The target was a toxin from Alphaproteobacteria.

Target sequence: MPAPEKQRYRLTPKALGDLEEIWRYSAETWSSDQADIYIDELSHLFETIAVSPDMARERTEFTPPVRIHPHRSHLIVYTMERDEVIILRLLGGAQNWQAILSALD

Starting nanobody, numbered sequentially along the chain: QVQLQESGGGLVQAGGSLRLSCAASERLSIRMTVGWFRQGPGKEREFAAAILWMLKLTYYADSVKGRFTISRDNDKNTVYLQMNSLKPDDTAVYYCAAQRVDDTGEIFDDKGYIYWGQGTQVTVSS

The predicted pose of the binder on its target:
Amino acid sequence: MPAPEKQRYRLTPKALGDLEEIWRYSAETWSSDQADIYIDELSHLFETIAVSPDMARERTEFTPPVRIHPHRSHLIVYTMERDEVIILRLLGGAQNWQAILSALD
Amino acid sequence: QVQLQESGGGLVQAGGSLRLSCAASERLSIRMTVGWFRQGPGKEREFAAAILWMLKLTYYADSVKGRFTISRDNDKNTVYLQMNSLKPDDTAVYYCAAQRVDDTGEIFDDKGYIYWGQGTQVTVSS
């Protein structure tokens, strides 16, 4: 049911910063229109993850454990708290994402 | 500097509807949230609704859920607040505000919002 409350996920400050960098890079590399399209794709993906958070396995090699879903050239890193998906990071596949994630609390 | 201009306030009968608009002077970024706050007679200013611009992620106070809908039009740089099933308790000055979001908890707190409109009066008569 499309309800006025649509919040099944949220983004951390770092994830919001990652999104901002993705938009800026995409806009500078291709166009503002292409950047908007890609952000819209990510927004729909976040909604899909929120409905089916088990779509990626839990990675217990990290502390705290995270789930990682690849999409195009990026990795969507998220976790679950109660009834909420928390988008922790959006990392490029070429980044040293294992080191970045090992520095989490 | 973002400048915000509200419009659409007025007098309406209980059970009626109004749509508020908040026009921004420049393109809002992915990290910007636009919110509506309201201050009723003798009350403190309180959160009503917000939208995280680029993701269209919406937030509502419990008192307005199901009755108010926040939306945005990217081409017009404008946020709308559709207010349905209005009650006398909805009578307030409605302020549009914007912030760069550092934490989702800050979305509900007016102290995090940097840019403010002048407010528009909504009066709901019995």
């Amino acid at each position: 049911m499309p309800a006025p409350e649509k919040q099944r996920y949220r983004l951390t400050p770092k994830a919001l910063g990652d999104l901002e960098e993705i938009w800026r890079y995409s806009a500078e590399t291709w166009s503002s229109d292409q950047a908007d399209i890609y952000i819209d794709e990510l927004s729909h993906l976040f909604e899909t993850i929120a409905v089916s958070p088990d779509m990626a396995r839990e990675r217990t090699e990290f502390t705290p454990p995270v789930r990682i879903h690849p999409h195009r050239s990026h990795l969507i890193v998220y976790t679950m708290e109660r009834d909420e998906v928390i988008i922790l990071r959006l990392l490029g596949g070429a980044q040293n994402w294992q080191a970045i994630l090992s520095a989490l609390d | 500097q973002v400048q915000l201009q509200e419009s659409g306030g007025g007098l309406v009968q209980a059970g009626g509807s109004l749509r508020l608009s908040c026009a921004a002077s420049e393109r809002l970024s992915i990290r910007m949230t636009v919110g509506w706050f309201r201050q009723g007679p003798g009350k403190e200013r309180e959160f009503a609704a917000a939208i995280l611009w680029m993701l269209k992620l919406t937030y509502y106070a419990d008192s307005v859920k199901g009755r108010f809908t926040i939306s945005r039009d990217n081409d017009k740089n404008t946020v709308y607040l559709q207010m349905n099933s209005l009650k006398p308790d909805d009578t307030a000055v409605y302020y549009c505000a914007a912030q760069r979001v550092d934490d989702t908890g800050e979305i509900f707190d007016d102290k995090g919002y940097i840019y403010w409109g002048q407010g528009t009066q909504v009066t709901v008569s019995s």

All structures and binding outcomes here were computed, and none was measured at the bench.

## Variant 1

The model said that the nanobody swaps L55→W and D102→F weakened the interface. In the starting design, L55 in CDR2 nestled among the toxin's L11, L19, S43 and F46, while D102 in CDR3 only grazed toxin P13. The variant had no reliable pose. Tryptophan may have been too bulky for that largely hydrophobic patch, though the two swaps could not be separated.

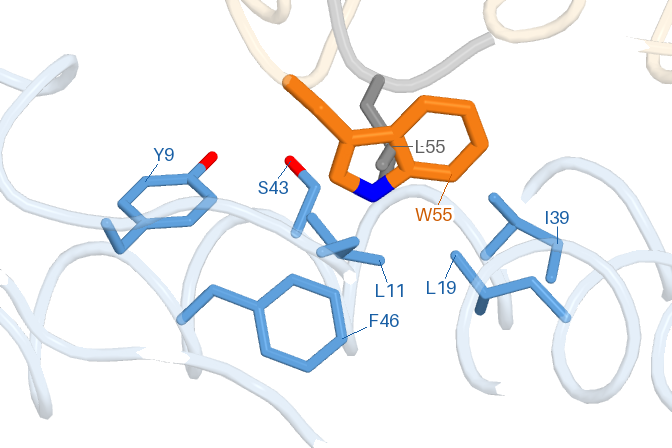
L55→W near toxin L11, L19, S43 and F46, with the old side chain gray, the new one orange and toxin residues blue. Each close-up shows one of several predicted models, with close polar atoms joined by dashes; the discussion ignores those that don't recur across predictions.

## Variant 2

The predicted consequence of D102→S and T104→E, both in CDR3, was stronger binding. T104 had hardly reached toxin R10, whereas glutamate lay against it and formed a salt bridge. Serine brushed toxin P13 just as aspartate had. The new charge pair plausibly outweighed both the nearby like charge of toxin E84 and a lost bridge between framework K65 and toxin E5. This variant became the incumbent, the design on which further swaps were made.

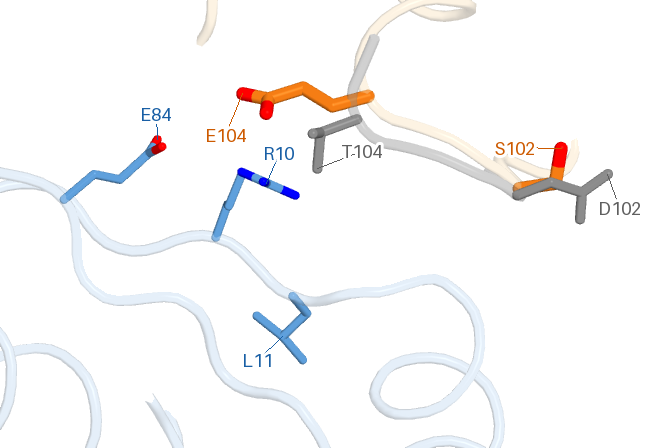
T104→E and D102→S, with toxin R10, L11 and E84.

## Variant 3

The takeaway for R31→H and L55→N was that predicted binding deteriorated sharply. R31 in CDR1 had rested against toxin L16 and E20, forming a salt bridge with the latter, and the variant could not be placed with confidence. Histidine is shorter and mostly neutral, while asparagine would bring a polar amide to leucine's greasy site, so either could have done the damage.

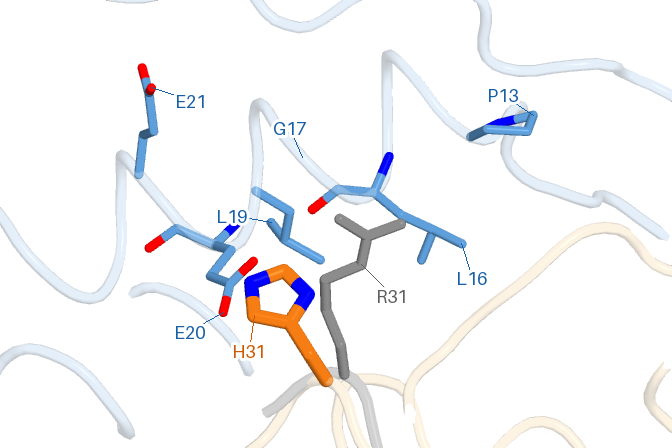
R31→H, overlaid on the incumbent's pose, near toxin P13, L16 and E20.

## Variant 4

Modelled binding after R27→G and L52→I deteriorated. R27 in CDR1 had paired with toxin D36, and L52 in CDR2 had just reached toxin L16. No dependable pose emerged. Glycine cannot make that salt bridge, which was the more obvious suspect, although isoleucine's different branching might also have disturbed CDR2.

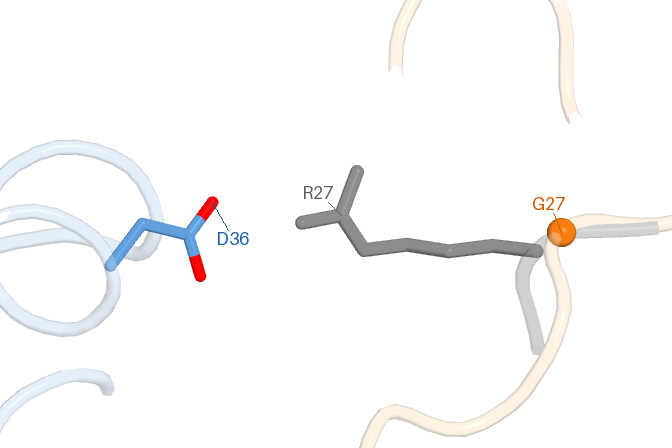
R27→G, overlaid on the incumbent's pose, beside toxin D36.

## Variant 5

According to the model, L55→F and E104→W greatly weakened the interface. The swaps altered both the leucine in the toxin's hydrophobic patch and the glutamate paired with toxin R10, and left the pose uncertain. Phenylalanine kept the hydrophobicity but may have had an unsuitable shape, while tryptophan offered the arginine no negative charge.

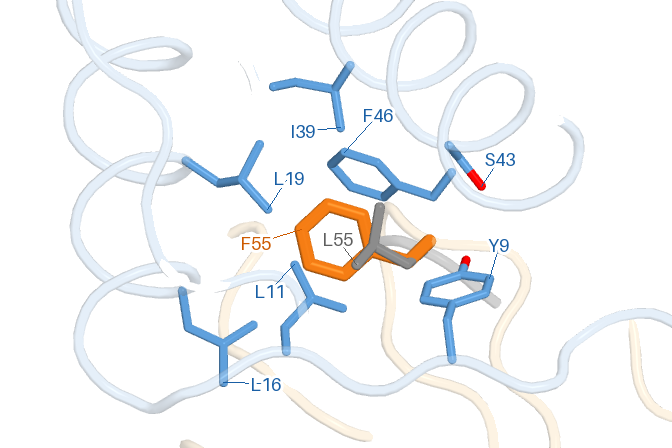
L55→F among toxin L11, L19, I39, S43 and F46.

## Variant 6

The computed consequence of R31→H and S102→E was much weaker binding, with no trustworthy pose. Histidine had now featured in a large loss even with the binder's L55 intact. Since S102 only skimmed toxin P13, removing the arginine that engaged toxin E20 seemed the likelier cause, though the added glutamate could have contributed.

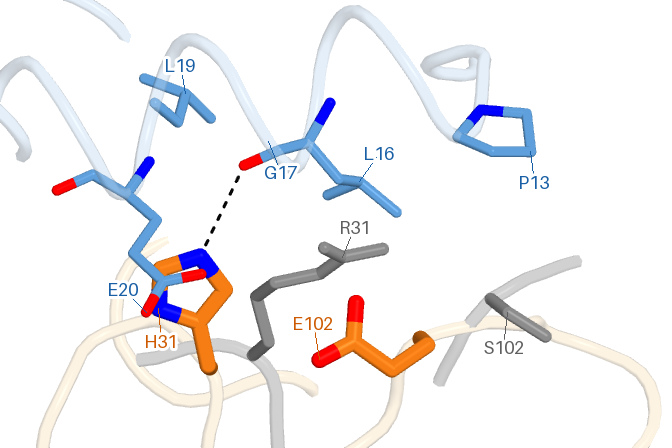
R31→H and S102→E, with toxin P13, L16 and E20.

## Variant 7

For I30→V and G105→D, the upshot was improved predicted binding. I30 in CDR1 had leaned on toxin E20 and W23, and the smaller valine sat against toxin L19 and E20, perhaps fitting more comfortably along that helix. Position 105 in CDR3 made no persistent contact before or after. Both swaps were carried into the new incumbent.

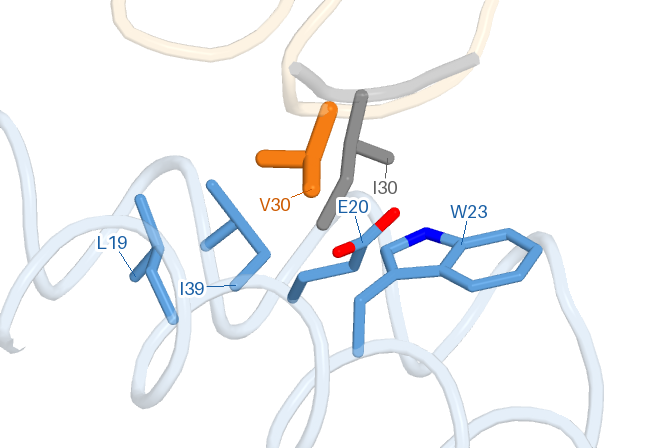
I30→V beside toxin L19, E20 and W23.

## Variant 8

Predicted binding after R27→Y and L52→K fell steeply, and the model settled on no clear pose. Tyrosine could not replace the arginine's salt bridge to toxin D36. Lysine, meanwhile, put a charge where leucine had lightly met toxin L16, probably an unwelcoming neighbour.

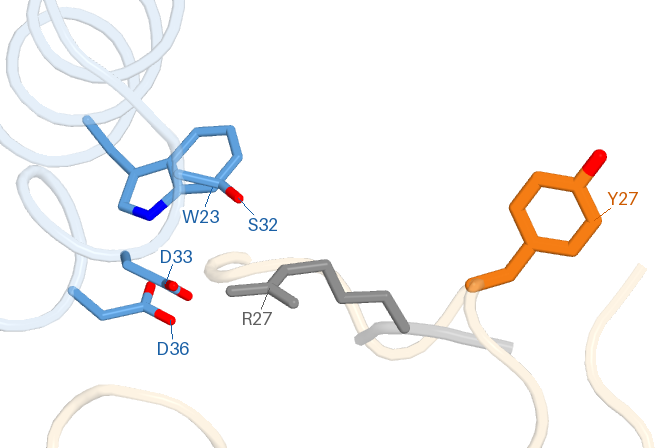
R27→Y, overlaid on the incumbent's pose, near toxin W23, D33 and D36.

## Variant 9

The model indicated that R31→Y and L55→Q severely weakened the interface. With no credible pose, the explanation rested on the old contacts: tyrosine lacked the charge to pair with toxin E20, and glutamine was presumably too polar for toxin L11, L19 and F46.

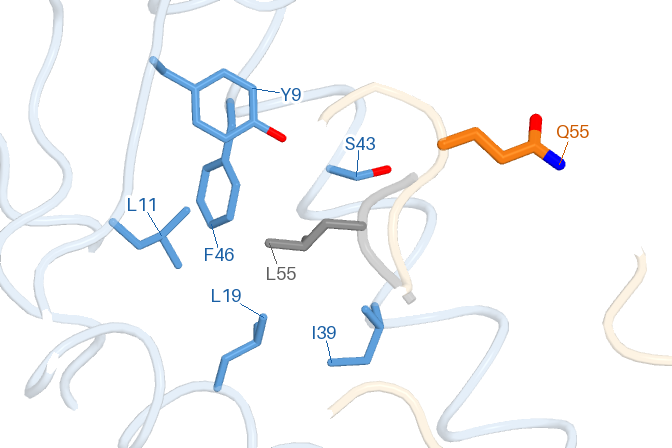
L55→Q, overlaid on the incumbent's pose, among toxin L11, L19, S43 and F46.

## Variant 10

The predicted result of R27→K and S102→N was preserved binding. Lysine kept the salt bridge to toxin D36, and asparagine grazed toxin P13 and L16 as serine had. This suggested that positive charge mattered more at binder position 27 than arginine's particular shape. With no clear gain, the incumbent stayed.

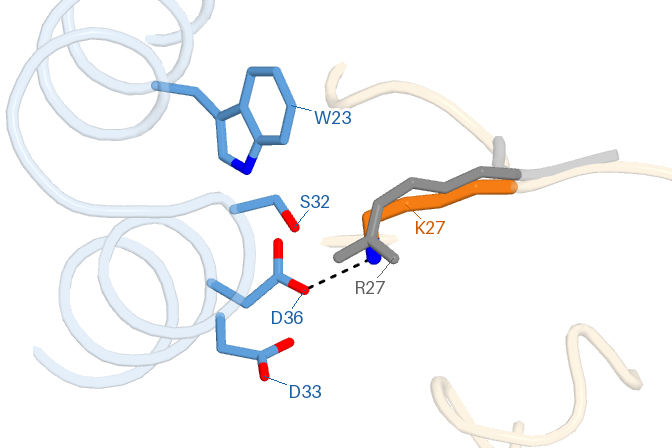
R27→K near toxin W23, D33 and D36.

## Variant 11

The takeaway for M54→N and L57→G was a large drop in expected binding. In CDR2, M54 had lain against toxin D36, and L57 against toxin Q7 and Y9. The variant gave no reliable pose, plausibly because the loop lost two nonpolar packing surfaces at once and glycine made it more flexible.

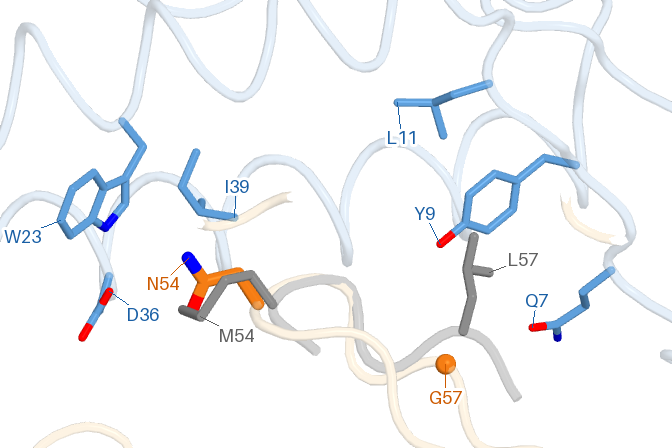
M54→N and L57→G, with toxin Q7, Y9, D36 and I39.

## Variant 12

Computed binding after K56→T and R100→K declined. K56 in CDR2 had formed a salt bridge with toxin D40, whereas threonine only brushed toxin S43 and E47. The neighbouring binder residue L57 also lost contact with toxin Q7. In CDR3, lysine retained R100's bridge to toxin E20, which pointed to position 56 as the more probable source of the loss.

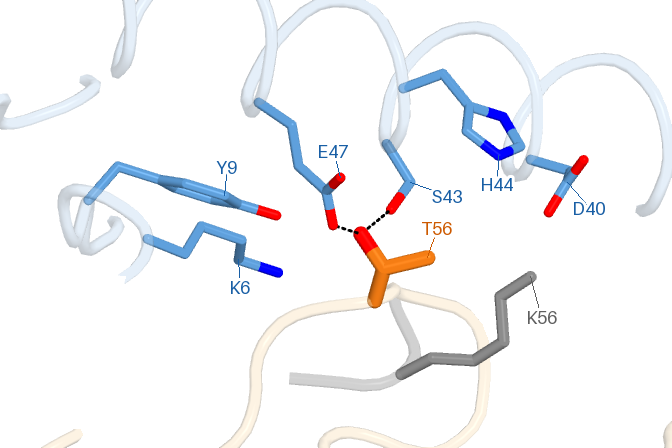
K56→T near toxin D40, S43 and E47.

## Variant 13

The model said that S29→G and I107→V greatly strengthened the interface. Their own contacts did not explain it: S29 in CDR1 had scarcely met toxin E20, glycine made no stable contact, and position 107 in CDR3 had none either way.

Elsewhere, binder M54 gained packing against toxin I39, and binder E104 gained a hydrogen bond to the backbone of toxin L11. The swaps may have let the loops settle more closely, though neither could be credited alone. This variant became the incumbent.

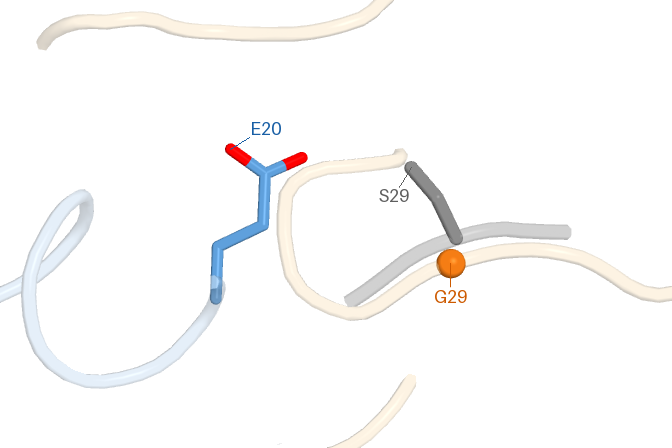
S29→G beside toxin E20.

## Variant 14

The modelled consequence of V30→I and S102→T was weaker binding. Valine by now touched toxin L19, E20 and W23, and restoring isoleucine lost L19, echoing variant 7 and hinting that the smaller residue fitted better. Threonine, like serine, stayed at the fringe of toxin P13 and L16. The bridge from binder K65 to toxin E5 returned but evidently did not compensate.

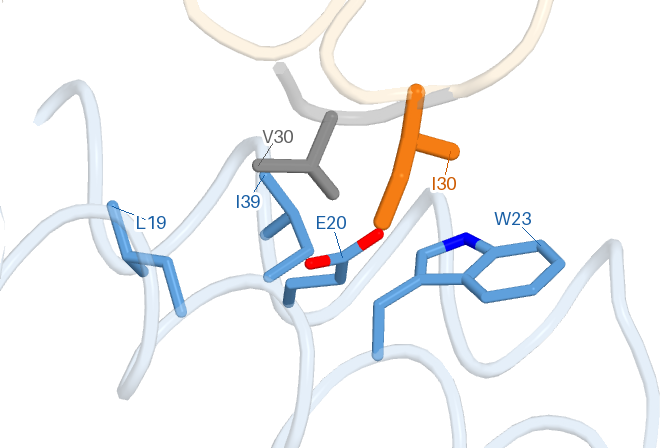
V30→I beside toxin L19, E20 and W23.

## Variant 15

For K56→G and D110→E, the message was that predicted binding deteriorated. Glycine gave up the salt bridge to toxin D40, while position 110 in CDR3 had no lasting contact with either side chain. Two different replacements of K56 had now accompanied losses, supporting a role for its charge.

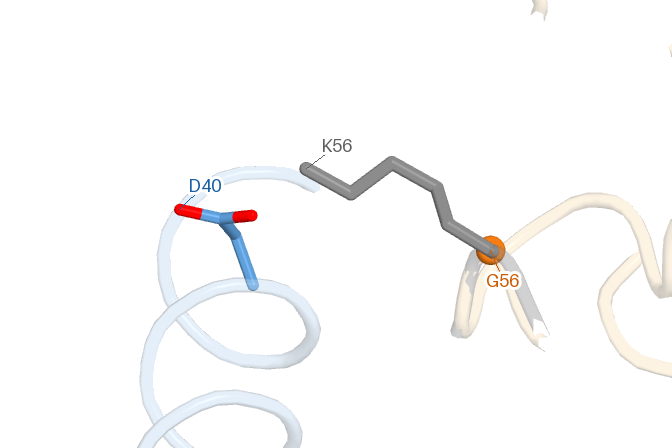
K56→G beside toxin D40.

## Variant 16

Expected binding after R27→N and Y59→R worsened greatly. R27 had been bridging both D33 and D36 of the toxin, and Y59 in CDR2 had skimmed toxin R8. Neither replacement held a contact.

The pose also shifted. In CDR3, V101 gained packing against toxin L16, but D103 left toxin P13, and E104 lost its packing against toxin R10 and its hydrogen bond to toxin L11. The CDR1 salt bridges may therefore have helped orient the whole nanobody.

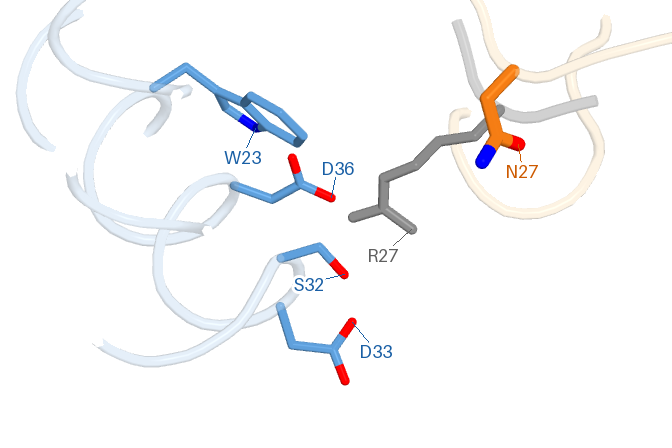
R27→N near toxin W23, D33 and D36.

## Variant 17

In the model, L57→S and S102→I weakened the interface by a wide margin. Serine hardly reached toxin Y9, against which leucine had packed, and binder M54 lost its contact with toxin I39. Isoleucine at 102 remained peripheral to toxin P13 and L16, so looser CDR2 packing was the more plausible explanation.

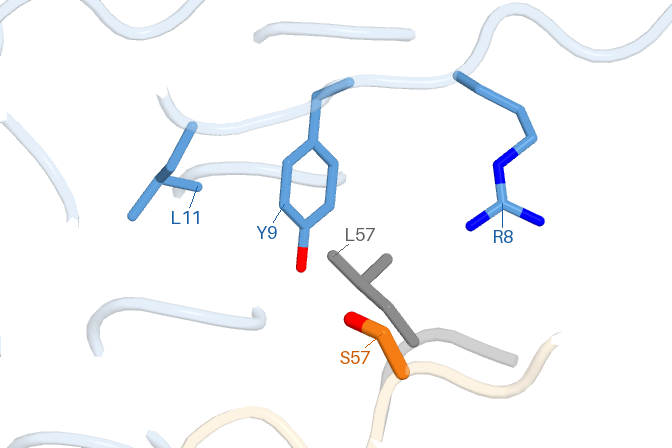
L57→S near toxin R8, Y9 and L11.

## Variant 18

The predicted consequence of L55→N and D103→Y was far weaker binding, without a well-defined pose. D103 in CDR3 had formed a salt bridge with toxin R10 and rested against toxin P13. Tyrosine removed that charge while asparagine again replaced the leucine in the hydrophobic patch, and both changes could have been costly.

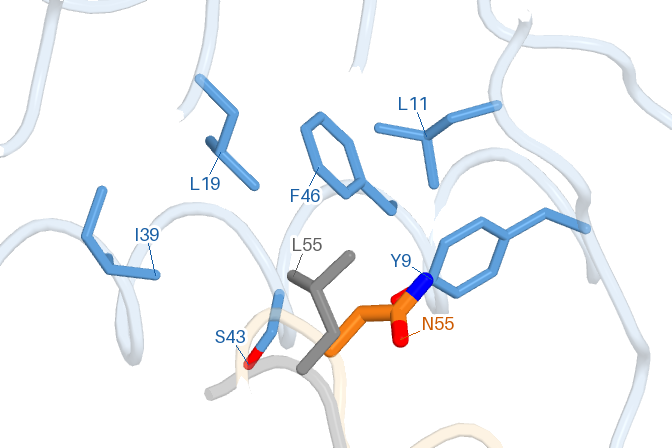
L55→N, overlaid on the incumbent's pose, among toxin L11, L19, S43 and F46.

## Variant 19

The takeaway for L55→F and L57→Y was that modelled binding deteriorated badly. Aromatic rings replaced the leucines facing the toxin's hydrophobic patch and its Y9, and no convincing pose remained. Hydrophobic surface alone was apparently insufficient in CDR2, where size and shape probably mattered too.

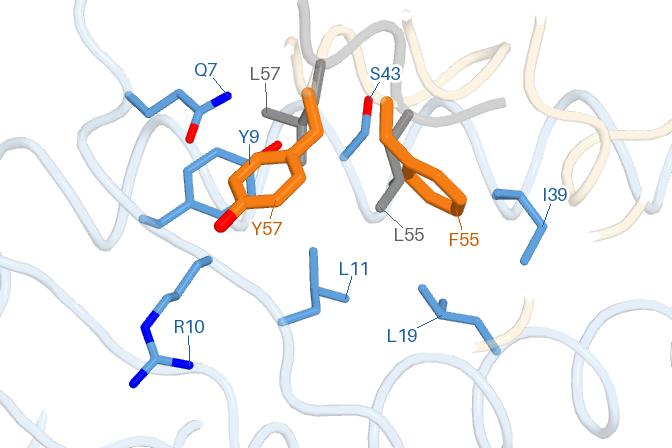
L55→F and L57→Y, with toxin Y9, L11, L19 and S43.

## What the predictions favored

The best design was variant 13, predicted to bind far better than the start. It carried S29→G, I30→V, D102→S, T104→E, G105→D and I107→V.

Final sequence: QVQLQESGGGLVQAGGSLRLSCAASERLGVRMTVGWFRQGPGKEREFAAAILWMLKLTYYADSVKGRFTISRDNDKNTVYLQMNSLKPDDTAVYYCAAQRVSDEDEVFDDKGYIYWGQGTQVTVSS

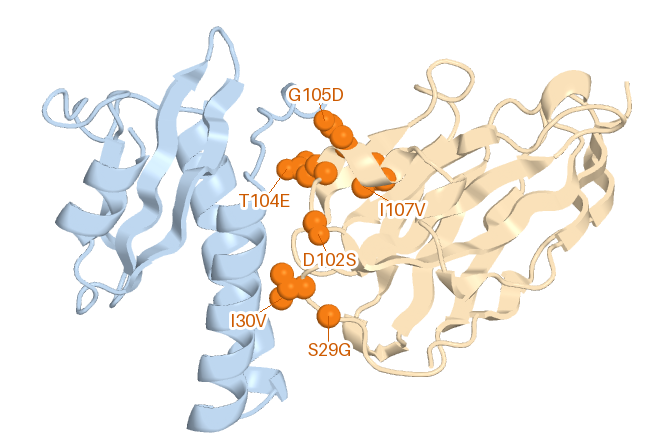
The final complex, with the toxin pale blue, the nanobody pale orange and side chains that differ from the start as orange spheres.

The predictions favored a core of nonpolar, nonaromatic binder side chains. Leucine at 55 fitted against toxin L11, L19, S43 and F46, leucine at 57 against toxin Y9, methionine at 54 against toxin D36 and I39, and a compact valine at 30 against toxin L19, E20 and W23.

Around that core they favored complementary charges. Binder R27 paired with toxin D33 and D36, and lysine appeared to be an acceptable substitute. Binder R31 and R100 paired with toxin E20, and binder K56 with toxin D40. An acidic CDR3 gathered around toxin R10, with D103 and D105 making the final salt bridges while E104 packed alongside. Hydrogen bonds from the backbone of binder T58 to toxin R8 and from framework N74 to toxin D36 completed the interface.

Because swaps came in pairs, these preferences remained inferences. Smaller residues at binder positions 29 and 107 were favored together, seemingly through an indirect effect. The changes to avoid were aromatic or polar replacements for L55, shrinking or enlarging L57, and removing the positive charge at 27, 31 or 56.